Designing a minibinder against a Hymenobacter PepSY-like protein

How can a small helical protein grip a surface made largely of loops, where aromatic rings lie among arginines and exposed backbone groups? The rings offer nonpolar surface to cover, but burying their polar neighbours costs energy unless the binder replaces the water they lose. This site belongs to a beta-lactamase-inhibitor-like PepSY-like domain-containing protein from Hymenobacter. All structures and binding outcomes here come from computation, not measurement.

Target sequence: MKSPLLLLLAFLLWGPAGRAQSIPPAQVPPLTFVALQQLYPQAREVKWKRSQGWYQASYSQNQTQHLVRFDANGDVQATGDDMPIEALPEPVRYTLTNHFPSRKFCQAYKVLNTHTGAITYEMATCESYFSRTVVLTPNGQKLPRTYRW

Starting binder, 65 residues: DPLEERYKIMLPMVTAILEELGVEVPSKEVEHFARQLAEDGDYDTRSEVLEPVLEFVAAVQAKNQ

Backbone model:
């Protein structure tokens, strides 16, 4: 009845589908890798993730954390800067406290979509070896499950 | 409490999938993951839960290396 081979094949074919995966620099498209170097020459401790055709560089600059998301051609799709949890908009903080009570958030990014101008806030915990990122609008509204980043 | 009701649905579902995959995870971590799914919402069926469970399994396997 149970078929572990079929489950293993599904896992191998799709992998951890739908989430950003850490990738080594060698798997970053050359135009995207060069774009980071040209646009962010001061970036240090760069870490790459890939999701749905976008590539995210997370980096340190002047002891603060940042992210930038590129397409495969090196065009910037979004930028983000870390920020203190206590500096989040009040509607966002309300949602974190009342709808996500099992999580203690320690990291937040203010993210700008460079094509639409939309702002989102992305929050994560530091106390679990696996935690799902919470993404909220400035009004504290959850994004659909199909949102990818 | 809607969160507790969703948790009561998520925990057995996650547990069953992990058992089928043969993955052993400390019970506190499974409970915490199930609470995250309950809080995230929008999960009603086993097929919807499978993707996040596979992500959880990948994280567990990476940590055990």
């Amino acid at each position: 009845m149970k078929s572990p081979l079929l489950l293993l094949l599904a896992f191998l074919l799709w992998g951890p589908a739908g989430r950003a995966q850490s990738i080594p620099p060698a798997q970053v498209p050359p135009l995207t890798f060069v774009a980071l170097q040209q646009l962010y020459p001061q970036a240090r401790e760069v870490k790459w993730k890939r999701s749905q055709g976008w590539y995210q560089a997370s980096y340190s600059q002047n002891q603060t954390q940042h992210l930038v998301r590129f397409d495969a051609n090196g065009d910037v799709q979004a930028t983000g800067d870390d920020m203190p949890i206590e500096a989040l908009p009040e509607p966002v903080r309300y949602t974190l406290t009342n709808h996500f009570p099992s999580r203690k958030f320690c990291q937040a990014y203010k993210v700008l979509n460079t094509h639409t101008g939309a702002i989102t806030y992305e929050m994560a915990t530091c106390e679990s070896y696996f935690s799902r990122t919470v993404v909220l609008t400035p009004n504290g509204q959850k994004l659909p499950r199909t949102y990818r980043w | 409490d809607p969160l507790e009701e969703r948790y009561k649905i998520m925990l057995p579902m996650v547990t069953a999938i992990l058992e089928e995959l043969g993955v052993e995870v400390p019970s506190k971590e499974v409970e915490h993951f199930a609470r995250q799914l309950a809080e995230d919402g929008d999960y009603d069926t086993r097929s919807e839960v499978l993707e996040p469970v596979l992500e959880f399994v990948a994280a567990v396997q990476a940590k055990n290396q």

The binder's second helix runs along the target's loops around Ser102 and Phe130, while its third reaches the target's Tyr129, Arg145 and N-terminal segment. Each mutant is made from the working design, the best binder so far, and compared with it. Mutated positions always belong to the binder.

The first mutant combines Leu3Tyr and Glu20Leu in helix 1. Leu3 rests against the target's Pro101, and Glu20 has no steady partner. The mutant is predicted to bind more weakly. Tyr3 hydrogen-bonds to the target's His99 instead of touching the proline, and Leu20 stays off the interface. Either change could be responsible.

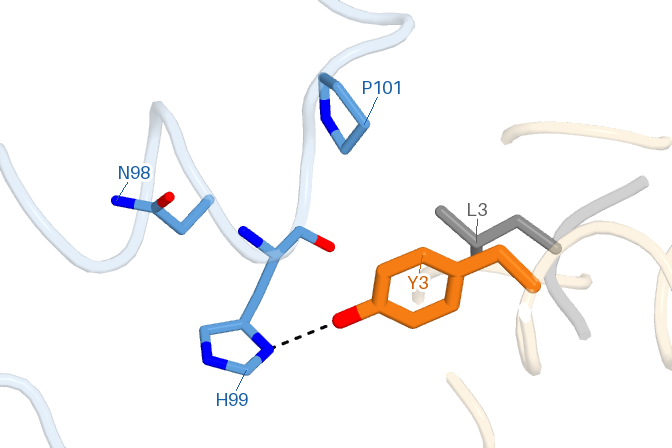
Leu3Tyr near the target's His99 and Pro101, with the old side chain gray, the new one orange and target residues blue. The close-ups each come from a single predicted structure, whose polar contacts are dashed; the discussion ignores those that don't recur across predictions.

Glu20Met revisits that helix 1 position alongside Asp40Ile in helix 2. Asp40 forms salt bridges with the target's Arg103 and Arg132 and a backbone hydrogen bond with its Lys142. This pair ranks far lower, and the complex cannot be placed with confidence. Removing a carboxylate from between arginines is the likelier cause, though it is not tested alone.

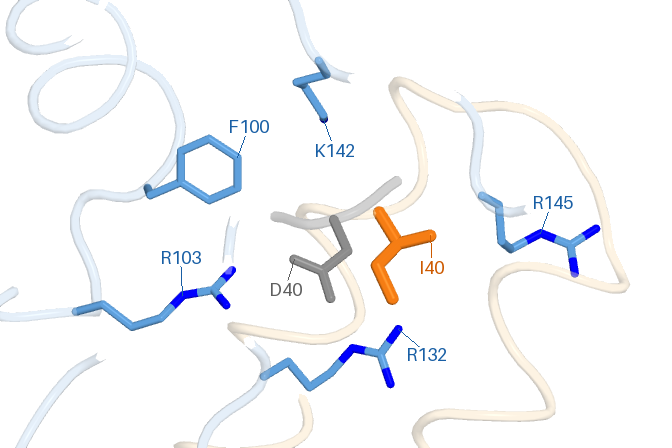
Asp40Ile, laid onto the earlier pose, among the target's Arg103, Arg132 and Lys142.

Leu3Val shortens the helix 1 contact with the target's Pro101, while Phe56Tyr adds a hydroxyl to a helix 3 ring lying against the target's Phe130. Together they are predicted to weaken binding. Tyr56 keeps its neighbour, but Val3 loses steady contact. Lost proline packing may contribute, as may a hydroxyl in nonpolar surroundings.

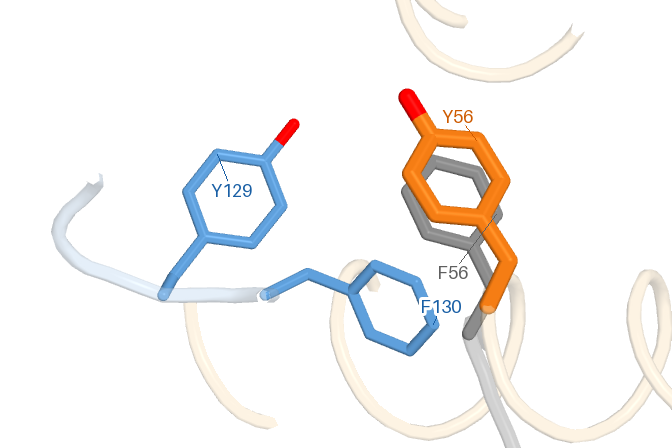
Phe56Tyr beside the target's Tyr129 and Phe130.

Val25Ile enlarges a loop residue that only grazes the target's Tyr129. The ranking is essentially unchanged. Ile25 finds no lasting contact, so the extra carbon apparently has nothing to cover.

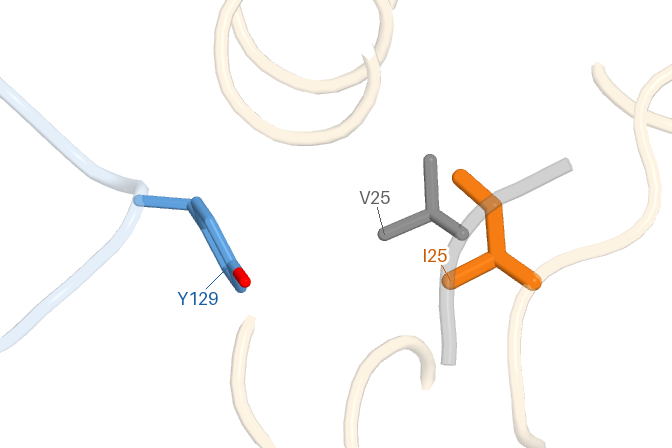
Val25Ile near the target's Tyr129.

In helix 3, Val60Met replaces a compact side chain resting on the target's Tyr129. The result ranks lower. Met60 still touches the ring, but the binder shifts and its Gln36 loses hydrogen bonds to the backbone of the target's Phe130 and Arg132. The longer side chain may disturb the fit, despite new hydrogen bonds elsewhere.

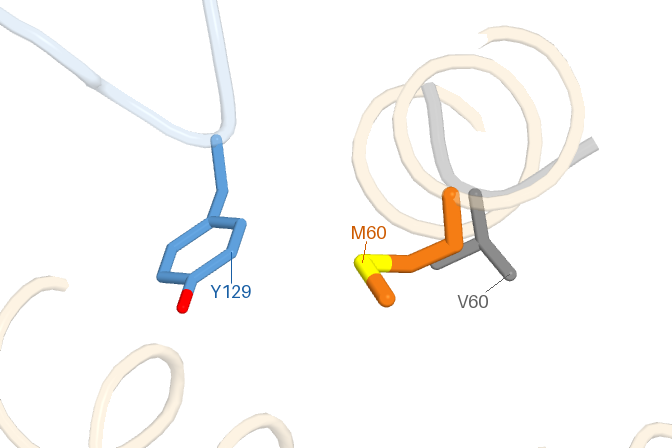
Val60Met at the target's Tyr129, with the old binder laid onto the new pose.

Glu48Lys and Glu55Arg reverse charges in helix 3. Glu48 pairs with the target's Arg145, while Glu55 pairs with its Arg132 and touches its Arg19 and Phe130. Binding is predicted to weaken. The pose moves, Lys48 sits close to the like-charged Arg145, and Arg55 lies against the target's Tyr129. Trading attraction for repulsion is a plausible explanation.

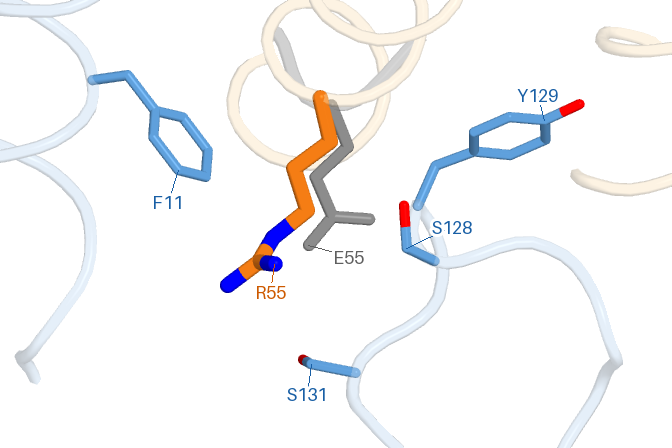
Glu55Arg near the target's Tyr129 and Ser131, with the old binder laid onto the new pose.

Ala58Arg puts a long side chain at a helix 3 position with no regular target contact. It ranks about level with the working design. Arg58 merely brushes the target's Leu13 and Gly15, which offer no opposite charge.

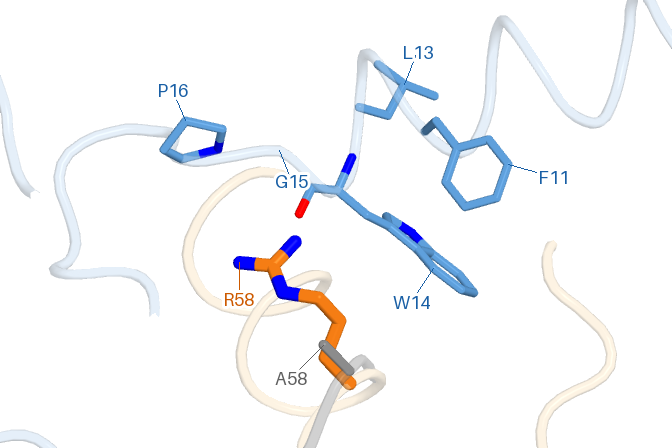
Ala58Arg near the target's Leu13 and Gly15.

Glu51Pro and Glu55Gln each remove a charge from helix 3. Glu51 hydrogen-bonds to the backbone of the target's Gly18, and Glu55 has its salt bridge to the target's Arg132. Predicted binding hardly changes. Pro51 skims the target's Pro16, while Gln55 lies against its Pro16, Arg19 and Phe130. The lost polar contacts seem dispensable, or else the new packing compensates.

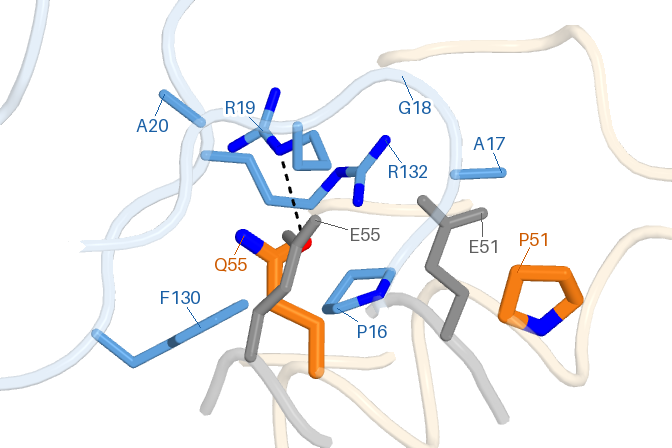
Glu51Pro and Glu55Gln near the target's Pro16, Gly18, Arg19 and Arg132.

Also in helix 3, Glu51Lys replaces the partner of the target's Gly18, and Pro52Phe replaces a residue just within reach of its Arg132. This mutant ranks lower. Lys51 has no steady contact, and Phe52 presses against the target's Phe130 and Arg132. The pose shifts, and the binder's Gln36 loses its bonds to their backbone. The bulky ring or the added positive charge could be to blame.

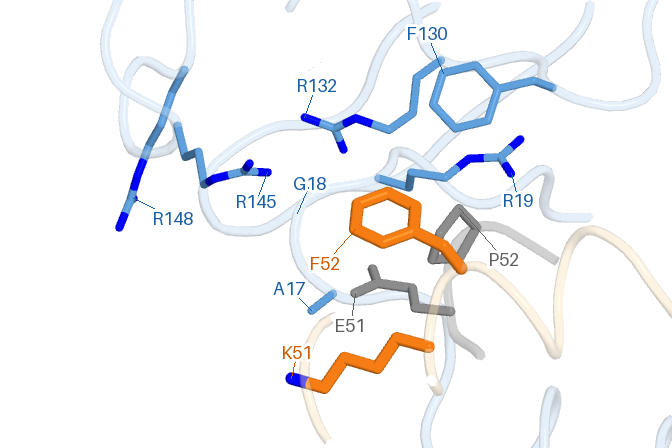
Glu51Lys and Pro52Phe near the target's Gly18, Phe130 and Arg132.

Gln36Glu, in helix 2, comes with Glu51Pro. Gln36 lies along the target's Arg103 and hydrogen-bonds to the backbone of its Phe130 and Arg132, while Glu51 bonds to its Gly18. The ranking stays about the same. In a shifted pose, Glu36 bonds to the target's Ser128 and Tyr129 backbone, and Pro51 meets its Pro16. One set of contacts seems to substitute for another.

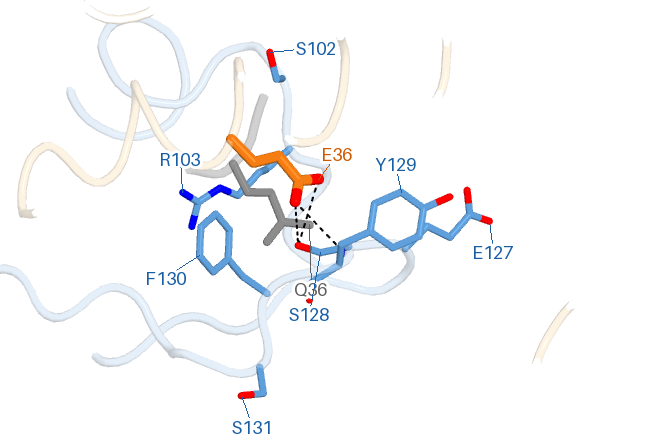
Gln36Glu among the target's Arg103, Ser128, Tyr129 and Phe130.

Gln61Arg changes a helix 3 residue that does not engage the target. Predicted binding is much as before. Arg61 also stays clear, which probably explains the indifference. The starting binder remains the working design.

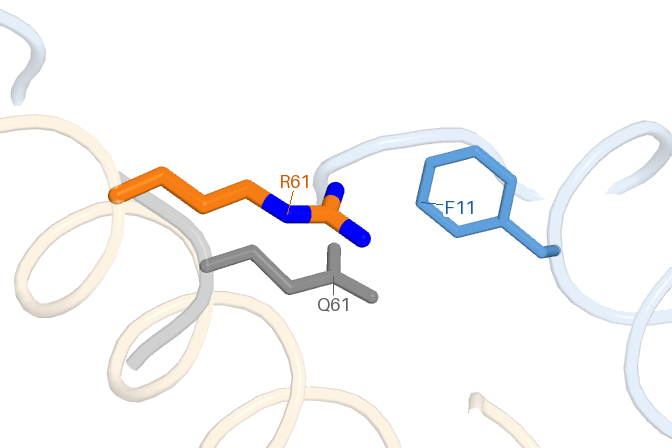
Gln61Arg with the target's Phe11.

Glu29Asp shortens a helix 2 side chain that leans on the target's Tyr129. This mutant is predicted to bind more tightly and becomes the working design. Asp29 hydrogen-bonds to Tyr129 and touches both that ring and the target's Phe130. The binder's His32 also gains contact with Phe130 and a bond to the target's Ser102 backbone. The shorter acid may let this end of the helix settle more snugly.

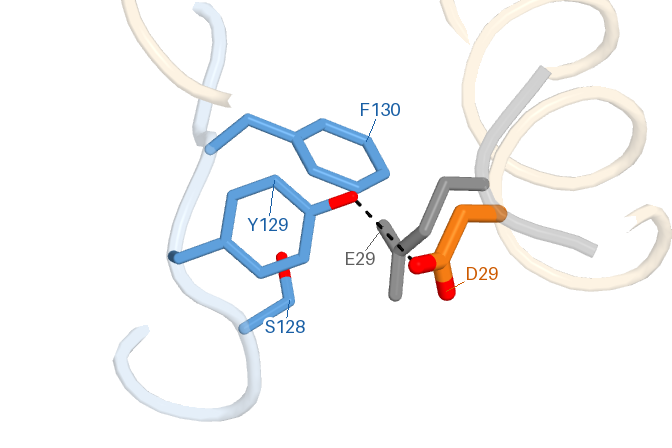
Glu29Asp beside the target's Tyr129 and Phe130.

His32Lys and Gln36Glu lie a turn apart in helix 2. His32 bridges the target's Ser102 and Phe130, while Gln36 contacts its Arg103, Phe130 and Arg132 backbone. The pair ranks higher, and both mutations are carried forward. Lys32 keeps the histidine's contacts, and Glu36 hydrogen-bonds to the target's Ser131 while staying against Arg103. An acid plausibly suits this positive neighbourhood, but Glu36 brought no gain in its earlier pairing, so the credit cannot be divided.

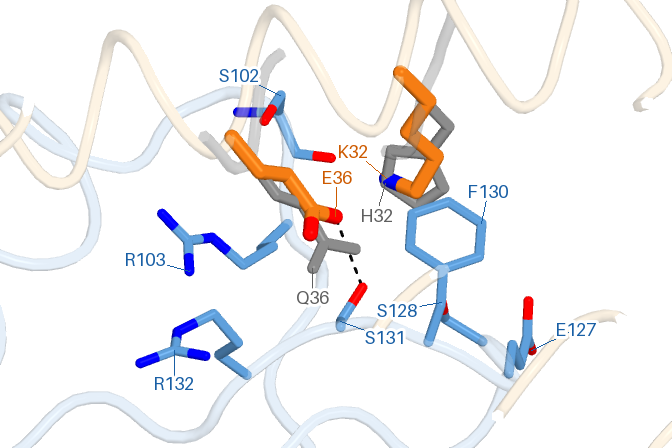
His32Lys and Gln36Glu near the target's Ser102, Arg103, Phe130 and Ser131.

Lys63Arg swaps one base for another where helix 3 meets the target's Tyr129. The ranking barely moves, and the mutation is not kept. Arg63 lies against the same ring, apparently doing the same job.

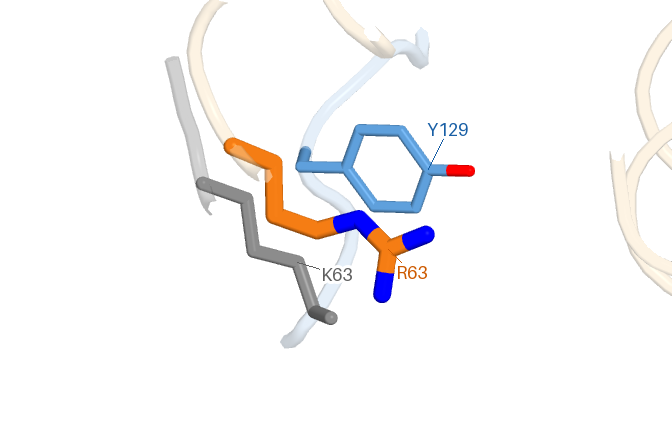
Lys63Arg at the target's Tyr129.

Lys32Gln alters the helix 2 contact with the target's Ser102 and Phe130, and Asp42Glu lengthens a loop residue touching its Arg145. The mutant is predicted to bind more weakly. Glu42 gains salt bridges to the target's Lys142 and Arg145, but the pose shifts, Gln32 lacks the Phe130 contact, and the binder's Glu36 loses its hydrogen bonds to the target's Arg103 and Ser131. The new ion pairs may come at the expense of the central fit.

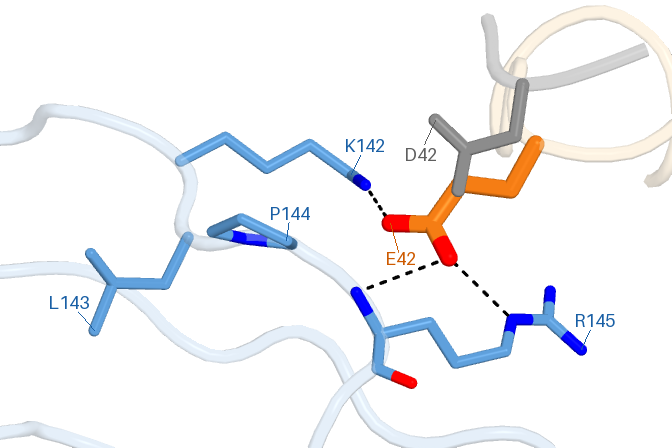
Asp42Glu beside the target's Lys142 and Arg145.

Leu3Tyr returns with Leu21Val. These helix 1 leucines touch the target's Pro101 and Leu7, respectively. Predicted binding weakens greatly. Tyr3 keeps the proline contact and hydrogen-bonds to the target's His99, whereas Val21 loses its partner. Valine may remove useful packing or destabilize the helix, but both mutants containing Tyr3 rank lower, so the tyrosine is also suspect.

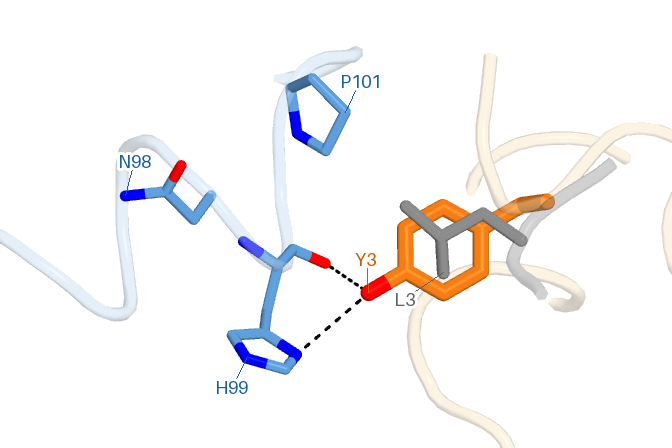
Leu3Tyr near the target's Asn98, His99 and Pro101.

Lys32Gln is now paired with Lys63Arg. The helix 2 lysine contacts the target's Ser102 and Phe130, and the helix 3 lysine its Tyr129. The combination is predicted to strengthen binding and becomes the working design. Gln32 hydrogen-bonds to both the backbone and side chain of Ser102 while still touching Phe130, and Arg63 stays on Tyr129. Since Arg63 alone made little difference, the glutamine probably drives the gain, perhaps with its help. This also points to Glu42 as the earlier liability.

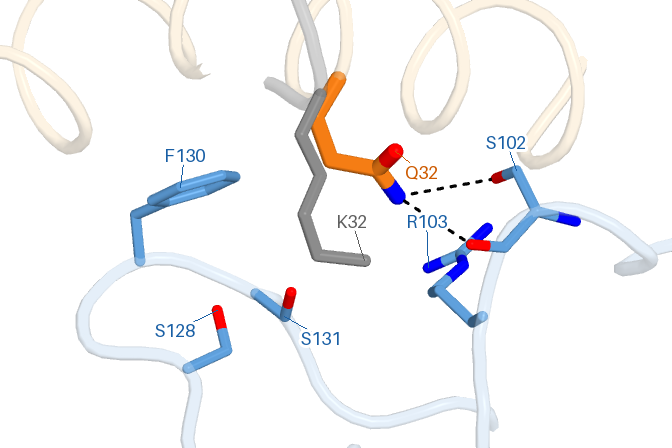
Lys32Gln among the target's Ser102, Arg103 and Phe130.

Glu36Ile, in helix 2, replaces the acid that meets the target's Arg103 and Ser131. It comes with Glu51Ser, in helix 3, where the glutamate only grazes the target's Ala17 and Gly18. This mutant ranks far lower. Ile36 lies against the target's Arg103, Phe130 and Arg132 without hydrogen bonds, and the binder's Gln32 loses its bond to the target's Ser102 side chain. Ser51 remains peripheral, so a nonpolar group at the polar position 36 is the likelier cause.

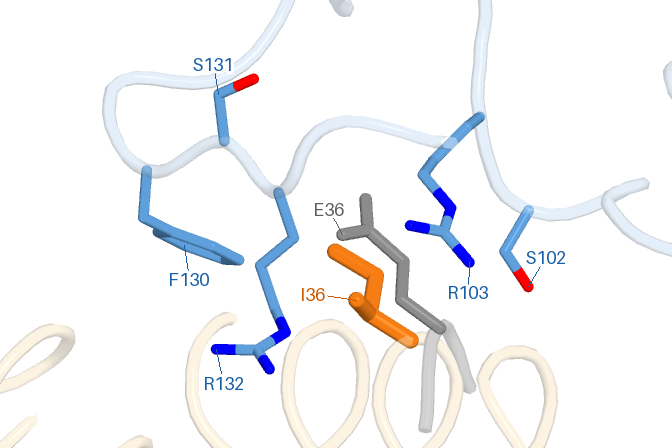
Glu36Ile among the target's Arg103, Phe130, Ser131 and Arg132.

The best design overall carries Glu29Asp, His32Gln, Gln36Glu and Lys63Arg. It ranks far higher than the starting binder, and its interface is predicted with confidence.

Final binder: DPLEERYKIMLPMVTAILEELGVEVPSKDVEQFARELAEDGDYDTRSEVLEPVLEFVAAVQARNQ

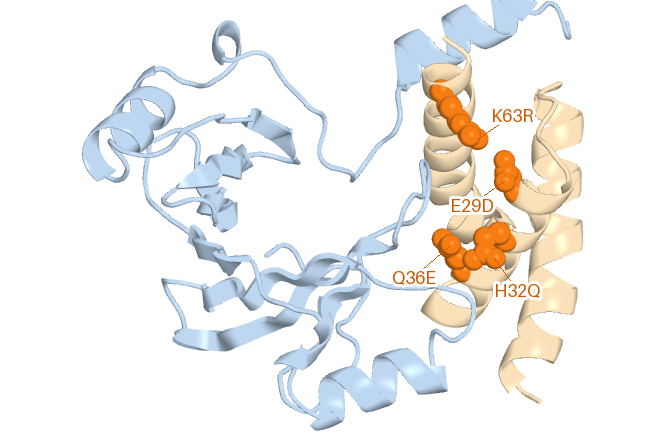
The whole final complex, with the target pale blue, the binder pale orange and side chains that differ from the start as orange spheres.

For this target, the predictions favor a polar, largely acidic face on helix 2. That means a short acid at binder position 29 for the target's Tyr129, an amide at 32 for its Ser102, and a hydrogen-bonding residue such as glutamate at 36 for its Ser131. The binder's Glu39 and Asp40 pair with the target's Arg103, although Glu39 is never varied. Farther along, the binder's Tyr43 hydrogen-bonds to the target's Arg132, and its Glu48 pairs with the target's Arg145.

Around that polar centre, the predictions favor keeping closely fitted nonpolar groups. The binder's Phe33, Phe56, Ala59 and compact Val60 cover the target's Phe130 and Tyr129, and the leucines at binder positions 3 and 21 are best retained. Positions 25, 58 and 61 tolerate the changes tried but offer little.

The predictions argue against isoleucine at 36 or 40, positive charges at 48 and 55 together, and larger side chains at 42, 52 or 60, though most of this evidence comes from paired mutations. An added salt bridge or aromatic contact appears to be of little use here if helix 2 gives up its hydrogen bonds to make it.